# An Antibody Fv Against a DUF3310 Protein

The target was a bacterial DUF3310 domain-containing protein. Its modelled site spanned helices and loops bearing charged, aromatic and aliphatic side chains.

Target sequence: MNDKNETTNPEYYRKWNIEPAVYIMENGLEFWRGNIIKYASRAGYKLYEGNDYFESEIKDLRKLIEYAEMRIEQIDFADNDGK

Starting Fv: VH: QVQLQQSGAELVKPGASVKLSCKASGYTFTFFDMYWVKQRPGQGLEWIGEIDPNEGETNFNEKFKSKATLTVDKSSSTAYMQLSSLTSEDSAVYYCTRESLVQYWGQGTLVTVSA VL: DIQMTQSPASLSVSVGETVTITCRASENIDPRLAWYQQKQGKSPQLLVYAASNLADGVPSRFSGSGSGTQYSLKINSLQSEDFGSYYCQHLFRLPYTFGGGTKLEIK

Backbone model:
């Protein structure tokens, strides 16, 4: 993670034969599922200000984890929603 | 069909501010990043910055960080760029564009700063 | 910031000719280089991404090449619709700067 200028990766939206956002929209995926796929697909390919590509990858991985945890919390809340 | 419809031309005085809009239609606004480009008359293109409309997170060209503010309104699928403390150097056409495999650009908004 | 030096600034050519436009980066940007076409009075349009990949719908007479700091856009058998301005842009690190542009005019 220490060489900010070392990369062989193409632009994040050009990596895939099917652009992830098109896949998400055409399958009508839920907000939480769509964002997991969005951030997983661009992790390691999108640069964030002040970060190298490895730091930026971790940032996108943490974003998708947040969406997964949000869905788990929704399930836990619904499971505990009694009376 | 995807469209990016930008607001109309602006004629403004030095020192004023202007807010440009870019209304998106034909796709899910929050799934694509939006970036802005400046083109001065007779000059090339400058990348201003970008915004992830889902969470409002931005990246800027440092040159524009104190000049431009990027925001979105998810309910209207509209991206905004506010330019502050206008000078003649800010006279340009400003474009919004959706970052994707199939690129779409707005038609551009001419800003003229005139004393 | 990474400077992008594009040449020539303008070029006057005839339909059917082959044109090469070059772009030099002040540091290694491989392969994060894009080429754009802008016709008079229109928005820019993506032609090439990641140095050598054609964007969807771009005719095969266009090709991008290069690596490291040196990149080229080649237009074989120029057509009348190819006249306009061409720009390179690096996408290696912030800010994503453009080259100065090349105006391609009909002779």
């Amino acid at each position: 993670m220490n060489d900010k200028n070392e990369t062989t990766n193409p632009e994040y939206y050009r990596k895939w034969n099917i652009e992830p956002a098109v896949y998400i929209m055409e399958n009508g995926l839920e907000f939480w599922r769509g964002n997991i796929i969005k951030y997983a697909s661009r992790a390691g390919y999108k640069l964030y200000e002040g970060n190298d590509y490895f730091e930026s990858e971790i940032k996108d991985l943490r974003k998708l984890i947040e969406y997964a945890e949000m869905r788990i919390e929704q399930i836990d809340f619904a499971d505990n929603d009694g009376k | 069909q995807v469209q990016l419809q930008q607001s109309g031309a602006e004629l403004v005085k030095p020192g004023a501010s202007v807010k440009l809009s870019c209304k998106a239609s034909g796709y899910t606004f929050t799934f694509f990043d939006m970036y802005w480009v400046k083109q001065r008359p007779g000059q090339g293109l400058e990348w201003i910055g970008e915004i992830d409309p889902n969470e409002g997170e931005t990246n800027f060209n440092e040159k524009f960080k104190s000049k431009a503010t990027l925001t979105v309104d998810k309910s209207s699928s509209t991206a905004y760029m506010q330019l502050s403390s206008l000078t003649s150097e800010d006279s340009a056409v400003y474009y919004c564009t959706r970052e994707s495999l199939v690129q779409y650009w707005g038609q551009g908004t001419l800003v003229t700063v005139s004393a | 910031d990474i400077q992008m030096t594009q040449s020539p600034a303008s070029l006057s050519v005839s339909v059917g000719e082959t044109v090469t436009i070059t772009c030099r980066a002040s540091e290694n940007i491989d392969p994060r280089l894009a080429w754009y076409q802008q016709k008079q009075g229109k928005s820019p349009q993506l032609l090439v991404y990641a140095a050598s990949n054609l964007a969807d719908g771009v005719p095969s007479r266009f090709s991008g090449s290069g690596s490291g700091t040196q990149y080229s856009l080649k237009i074989n058998s120029l057509q009348s619709e190819d006249f306009g301005s061409y720009y390179c842009q690096h996408l290696f690190r912030l800010p994503y700067t453009f080259g100065g542009g090349t105006k391609l005019e009909i002779k």

Antibody residues are marked HC (heavy chain) or LC (light chain) and numbered sequentially along each chain; unmarked residues belong to the target. Each design was compared with the template, the best design up to that point. All structures and outcomes were computed predictions, not measurements.

## 1. HC F32Y and HC D52Y

In the HC F32Y/D52Y variant, predicted recognition of the target was poorer than in the starting Fv. The mutations added a hydroxyl to CDR-H1 and exchanged a CDR-H2 carboxylate for an aromatic ring. Neither antibody could be placed reliably on the target, so contacts offered no explanation.

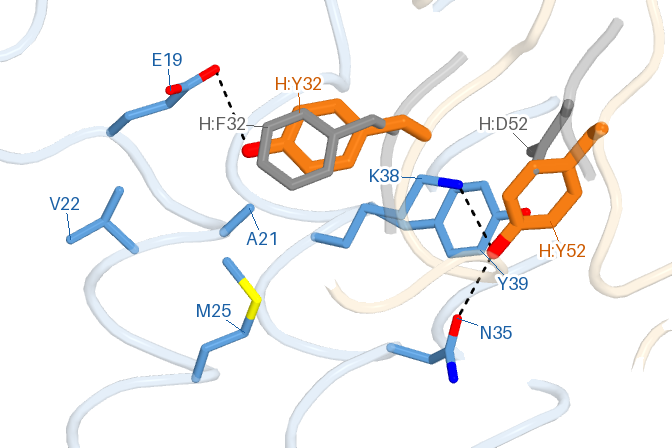
HC D52Y and HC F32Y (old side chains gray, new orange) are shown with target Glu19, Met25, Lys38 and Tyr39 (blue). Throughout, dashed lines are the polar contacts of just the one model drawn; the discussion ignores those that don't recur across predictions.

## 2. HC E50G and LC R32Q

Binding was modelled for HC E50G with LC R32Q, and the pair hurt it. CDR-H2 lost an acid and CDR-L1 a base, but the binding geometry remained too uncertain to interpret. The starting Fv stayed the template.

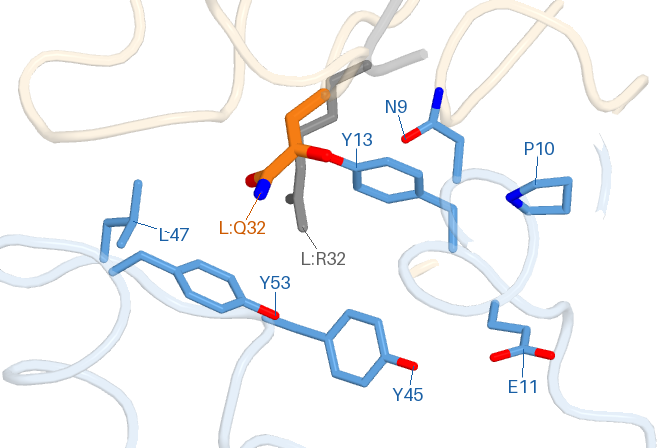
LC R32Q is shown with target Asn9, Pro10, Glu11 and Tyr53.

## 3. HC F32Y and HC L101R

The predicted effect of HC F32Y with HC L101R was positive. A defined complex emerged, with HC Tyr32 lying against Tyr13, Glu19 and Ala21 and hydrogen-bonding to Glu19. In CDR-H3, HC Arg101 rested on Arg14, hydrogen-bonded to the Trp16 backbone and engaged Glu19 through its own main chain.

Both new side chains offered hydrogen-bond donors, which plausibly suited this polar patch. Design 1 had also contained HC F32Y, so that mutation did not guarantee a gain. This design became the template.

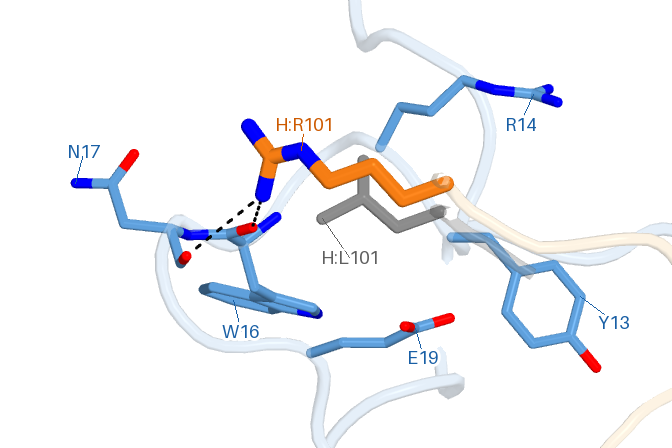
HC L101R is shown with target Arg14, Trp16 and Glu19.

## 4. HC N59D and LC Y49R

With HC N59D and LC Y49R, predicted affinity fell. HC Asn59 in CDR-H2 had hydrogen-bonded to the backbones of Leu47 and Glu49; aspartate kept only the latter bond and brought a like charge near Glu49. The LC framework arginine lost the tyrosine's packing against Arg14. Either change could have outweighed a new salt bridge between HC Glu50 and Lys46.

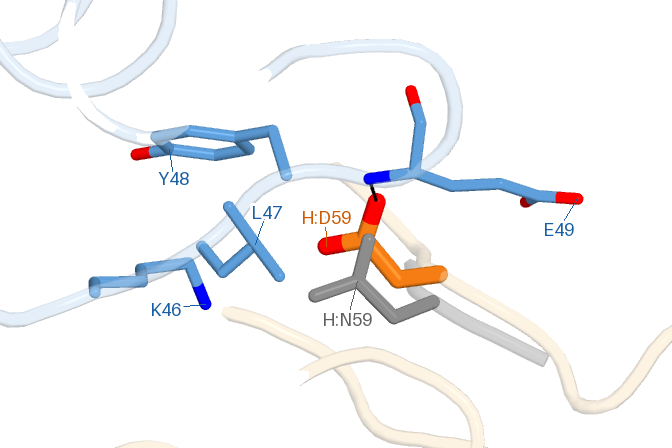
HC N59D is shown with target Leu47, Tyr48 and Glu49.

## 5. HC R101M and LC Y96F

The model indicated that HC R101M with LC Y96F left the interface about as strong. In a shifted complex, methionine traded the arginine's hydrogen bonds for packing against Tyr13, Arg14 and Lys15, perhaps an even exchange. Either ring at LC 96, in CDR-L3, only grazed Leu47. The template was unchanged.

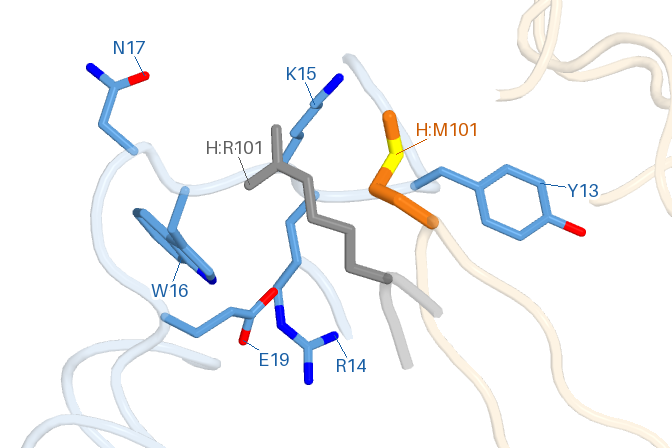
HC R101M is shown with target Tyr13, Arg14 and Lys15.

## 6. HC N54W and HC E99M

In the HC N54W/E99M variant, computed recognition was poorer than in the template. HC Asn54 in CDR-H2 had hydrogen-bonded to Asn35, Tyr39 and Tyr67, while HC Glu99 in CDR-H3 had formed a salt bridge with Arg14. The hydrophobic replacements probably could not sustain these interactions, and no reliable complex emerged.

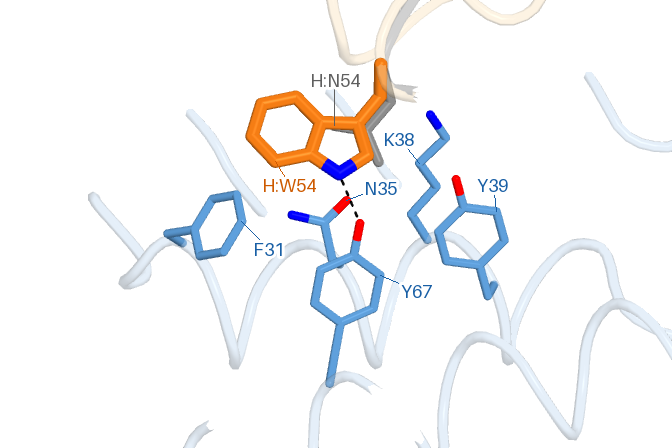
HC N54W is shown with target Asn35, Tyr39 and Tyr67.

## 7. HC E57R and LC R32F

Binding was evaluated for HC E57R with LC R32F, which were predicted to hurt it severely. HC Glu57 in CDR-H2 had formed salt bridges with Lys59 and Lys63, where arginine would likely be repelled. LC Arg32 had hydrogen-bonded to Tyr53 and the Asn9 backbone, as a phenyl ring cannot. The variant's own placement was uncertain.

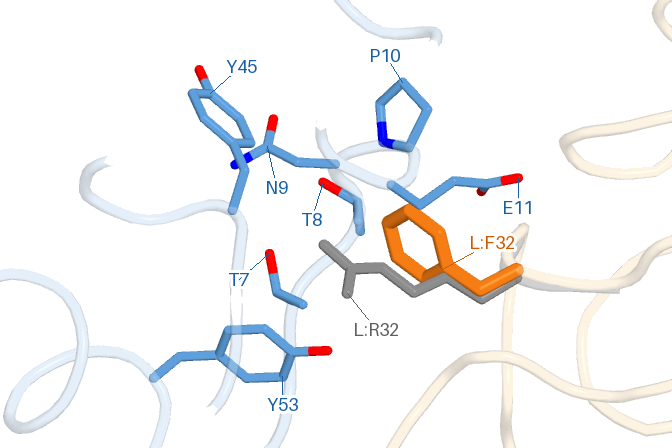
LC R32F, overlaid on the template's pose, is shown with target Asn9 and Tyr53.

## 8. LC D30S and LC L94R

The computed effect of LC D30S with LC L94R was strongly negative. LC Asp30 in CDR-L1 had merely brushed Thr7 and Thr8, and LC Leu94 in CDR-L3 had leaned on Glu49. The variant had no dependable binding geometry, and these modest contacts did not explain so large a loss.

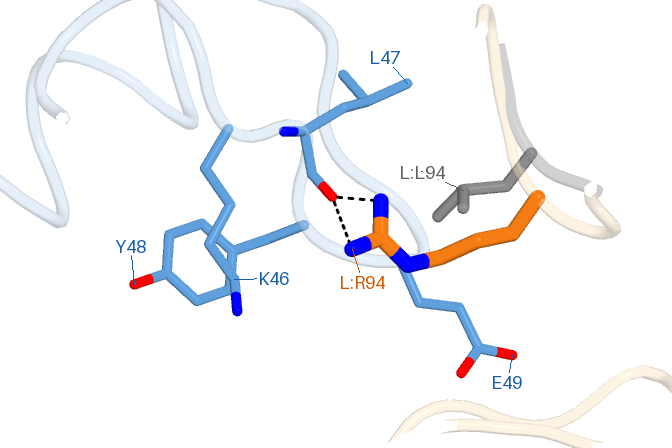
LC L94R is shown with target Tyr48 and Glu49.

## 9. HC N54R and LC R32K

With HC N54R and LC R32K, expected affinity fell sharply, and the complex became ill-defined. Arginine, like tryptophan earlier, may have been too large for the niche of HC Asn54 among Asn35, Tyr39 and Tyr67. Lysine preserved the charge at LC 32, but perhaps not the guanidinium's bonds to Asn9 and Tyr53.

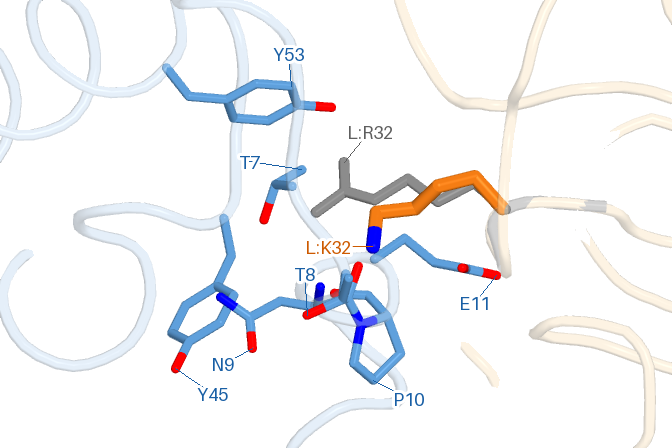
LC R32K, overlaid on the template's pose, is shown with target Asn9 and Tyr53.

## 10. HC F31L and HC S100G

According to the model, HC F31L with HC S100G greatly strengthened the interface. In CDR-H1, leucine covered the same hydrophobic patch as phenylalanine: Ala21, Ile24 and Met25. In CDR-H3, position 100 lost its main-chain hydrogen bond to Arg14, while HC Arg101 gained a backbone-to-backbone bond with that residue. A better aliphatic fit, glycine's conformational freedom or both may have been responsible. This design became the template.

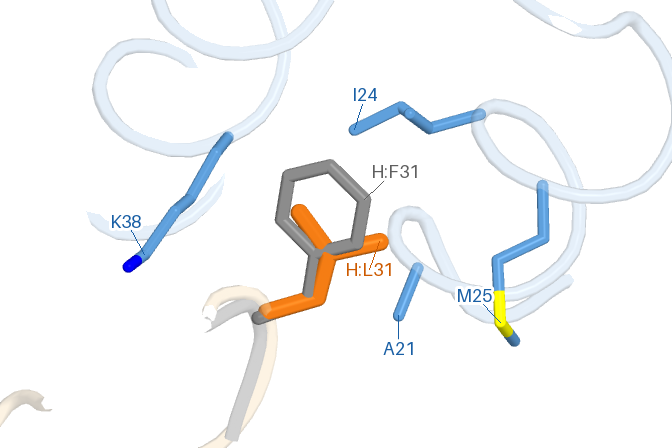
HC F31L is shown with target Ala21, Ile24 and Met25.

## 11. HC D52V and HC E57K

In the HC D52V/E57K variant, predicted recognition was far poorer than in the template. Valine forfeited the salt bridges of HC Asp52 to Lys38 and Arg42, and its hydrogen bond to Tyr39. HC Lys57 lost the bridges to Lys59 and Lys63 and set a positive charge beside Lys59. This basic surface apparently favored acidic partners.

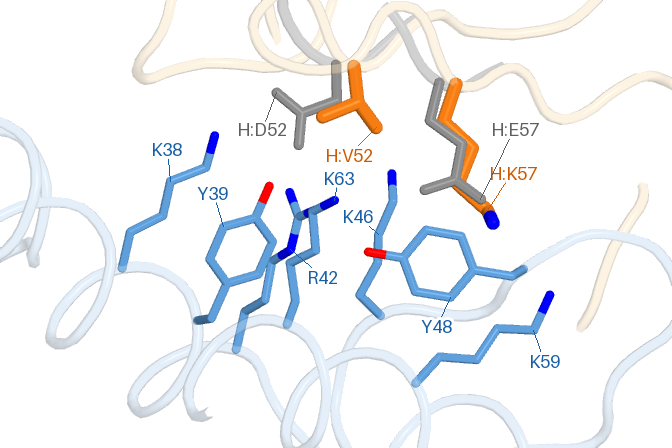
HC D52V and HC E57K are shown with target Lys38, Arg42, Lys59 and Lys63.

## 12. HC L31F and HC T58D

Binding was computed for HC L31F with HC T58D, which impaired it. The restored phenylalanine reached Ala21 and Ile24 but missed Met25, and CDR-H2 position 58 lost a faint contact with Glu49. The result fitted a preference for leucine at HC 31, although the added acid could also have contributed.

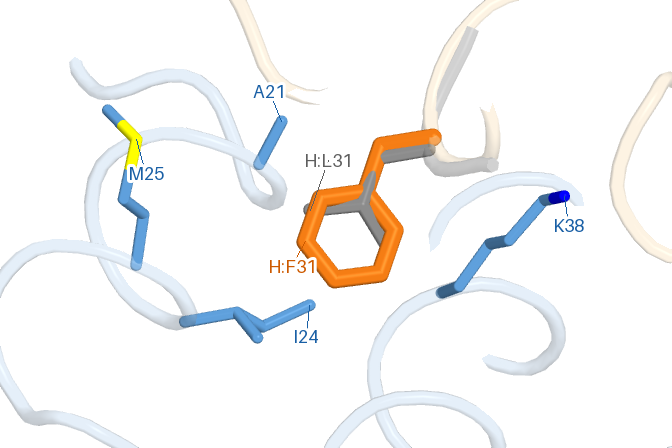
HC L31F is shown with target Ala21, Ile24 and Met25.

## 13. HC D52P and HC R101D

The modelled effect of HC D52P with HC R101D was negative. Proline gave up the bonds to Lys38, Tyr39 and Arg42. HC Asp101 retained hydrogen bonds to Trp16 and Glu19 but placed its charge near the Glu19 carboxylate. Lost attraction and added repulsion were both plausible causes.

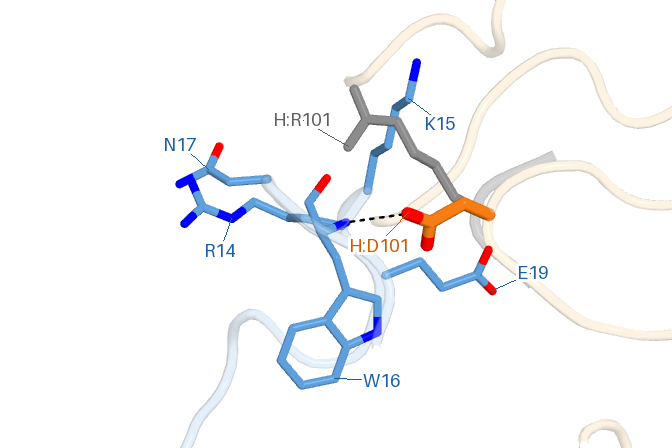
HC R101D is shown with target Lys15, Trp16 and Glu19.

## 14. HC Y27I and LC P31K

With HC Y27I and LC P31K, predicted affinity dropped. HC Tyr27 in CDR-H1 had only skimmed Met25, and neither its replacement nor either residue at LC 31 in CDR-L1 held a lasting contact. The contacts left the loss unexplained; altered loop shape was one possibility.

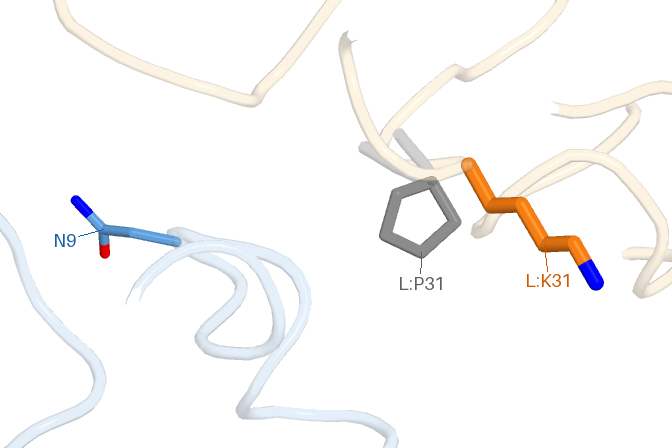
LC P31K is shown with target Asn9.

## 15. LC L91T and LC Y96F

In the model, LC L91T with LC Y96F left interface strength about the same. Within CDR-L3, threonine replaced leucine's packing against Glu11 with a hydrogen bond and settled against Pro10. Phenylalanine met Asn9, whereas tyrosine had grazed Pro10 and Leu47. Gains and losses may have cancelled, and the template stood.

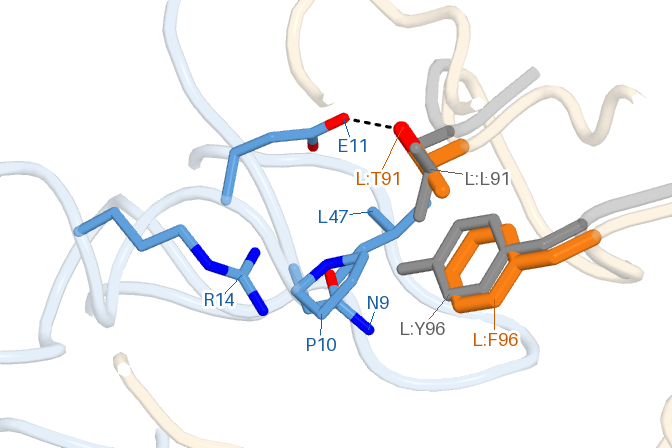
LC L91T and LC Y96F are shown with target Asn9, Pro10 and Glu11.

## 16. HC E55V and LC L91T

In the variant with HC E55V and LC L91T, predicted recognition improved over the template. LC Thr91 again hydrogen-bonded to Glu11. In CDR-H2, valine surrendered a salt bridge to Lys63 and a hydrogen bond to Tyr67, leaving only glancing contacts, so the local changes there did not explain the gain.

Elsewhere, HC Glu50 paired with Lys46 and HC Glu99 hydrogen-bonded to Tyr12, suggesting a favorable resettling of the interface. Neither mutation was tested alone, and both were kept.

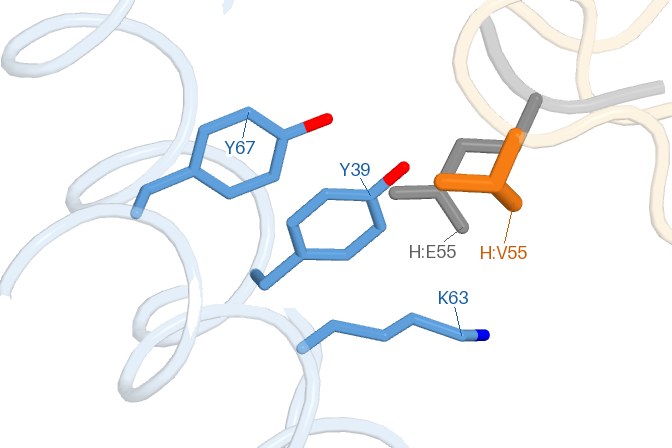
HC E55V is shown with target Tyr39, Lys63 and Tyr67.

## The resulting Fv

Design 16 was the best overall, with predicted binding far better than at the start. It carried HC F31L, F32Y, E55V, S100G and L101R, together with LC L91T.

Final sequence: VH: QVQLQQSGAELVKPGASVKLSCKASGYTFTLYDMYWVKQRPGQGLEWIGEIDPNVGETNFNEKFKSKATLTVDKSSSTAYMQLSSLTSEDSAVYYCTREGRVQYWGQGTLVTVSA VL: DIQMTQSPASLSVSVGETVTITCRASENIDPRLAWYQQKQGKSPQLLVYAASNLADGVPSRFSGSGSGTQYSLKINSLQSEDFGSYYCQHTFRLPYTFGGGTKLEIK

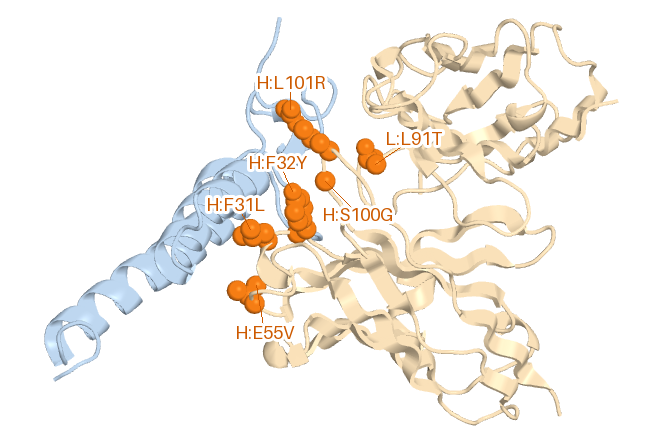
The final complex is shown with the target pale blue, the Fv pale orange and the mutated side chains as orange spheres.

## What the target asked of a binder

Because mutations came in pairs, preferences at single positions remained inferences. The predictions favored acids facing the target's basic surface: HC Asp52 at Lys38 and Arg42, and HC Glu57 at Lys59 and Lys63, supported by HC Asp33 and HC Glu50 at Lys46. The acid at HC 55 was dispensable.

They also favored leucine at HC 31 on the hydrophobic patch, tyrosine at HC 32 beside Glu19, a small amide at HC 54, and glycine at HC 100 followed by a long side chain such as arginine. LC Arg32 supplied hydrogen bonds to the loop around Asn9, and LC Thr91 bonded to Glu11.

Designs fared worse when they removed or reversed the charge at HC 52 or 57, put bulk at HC 54, replaced LC Arg32, or introduced acids beside Glu19 or Glu49.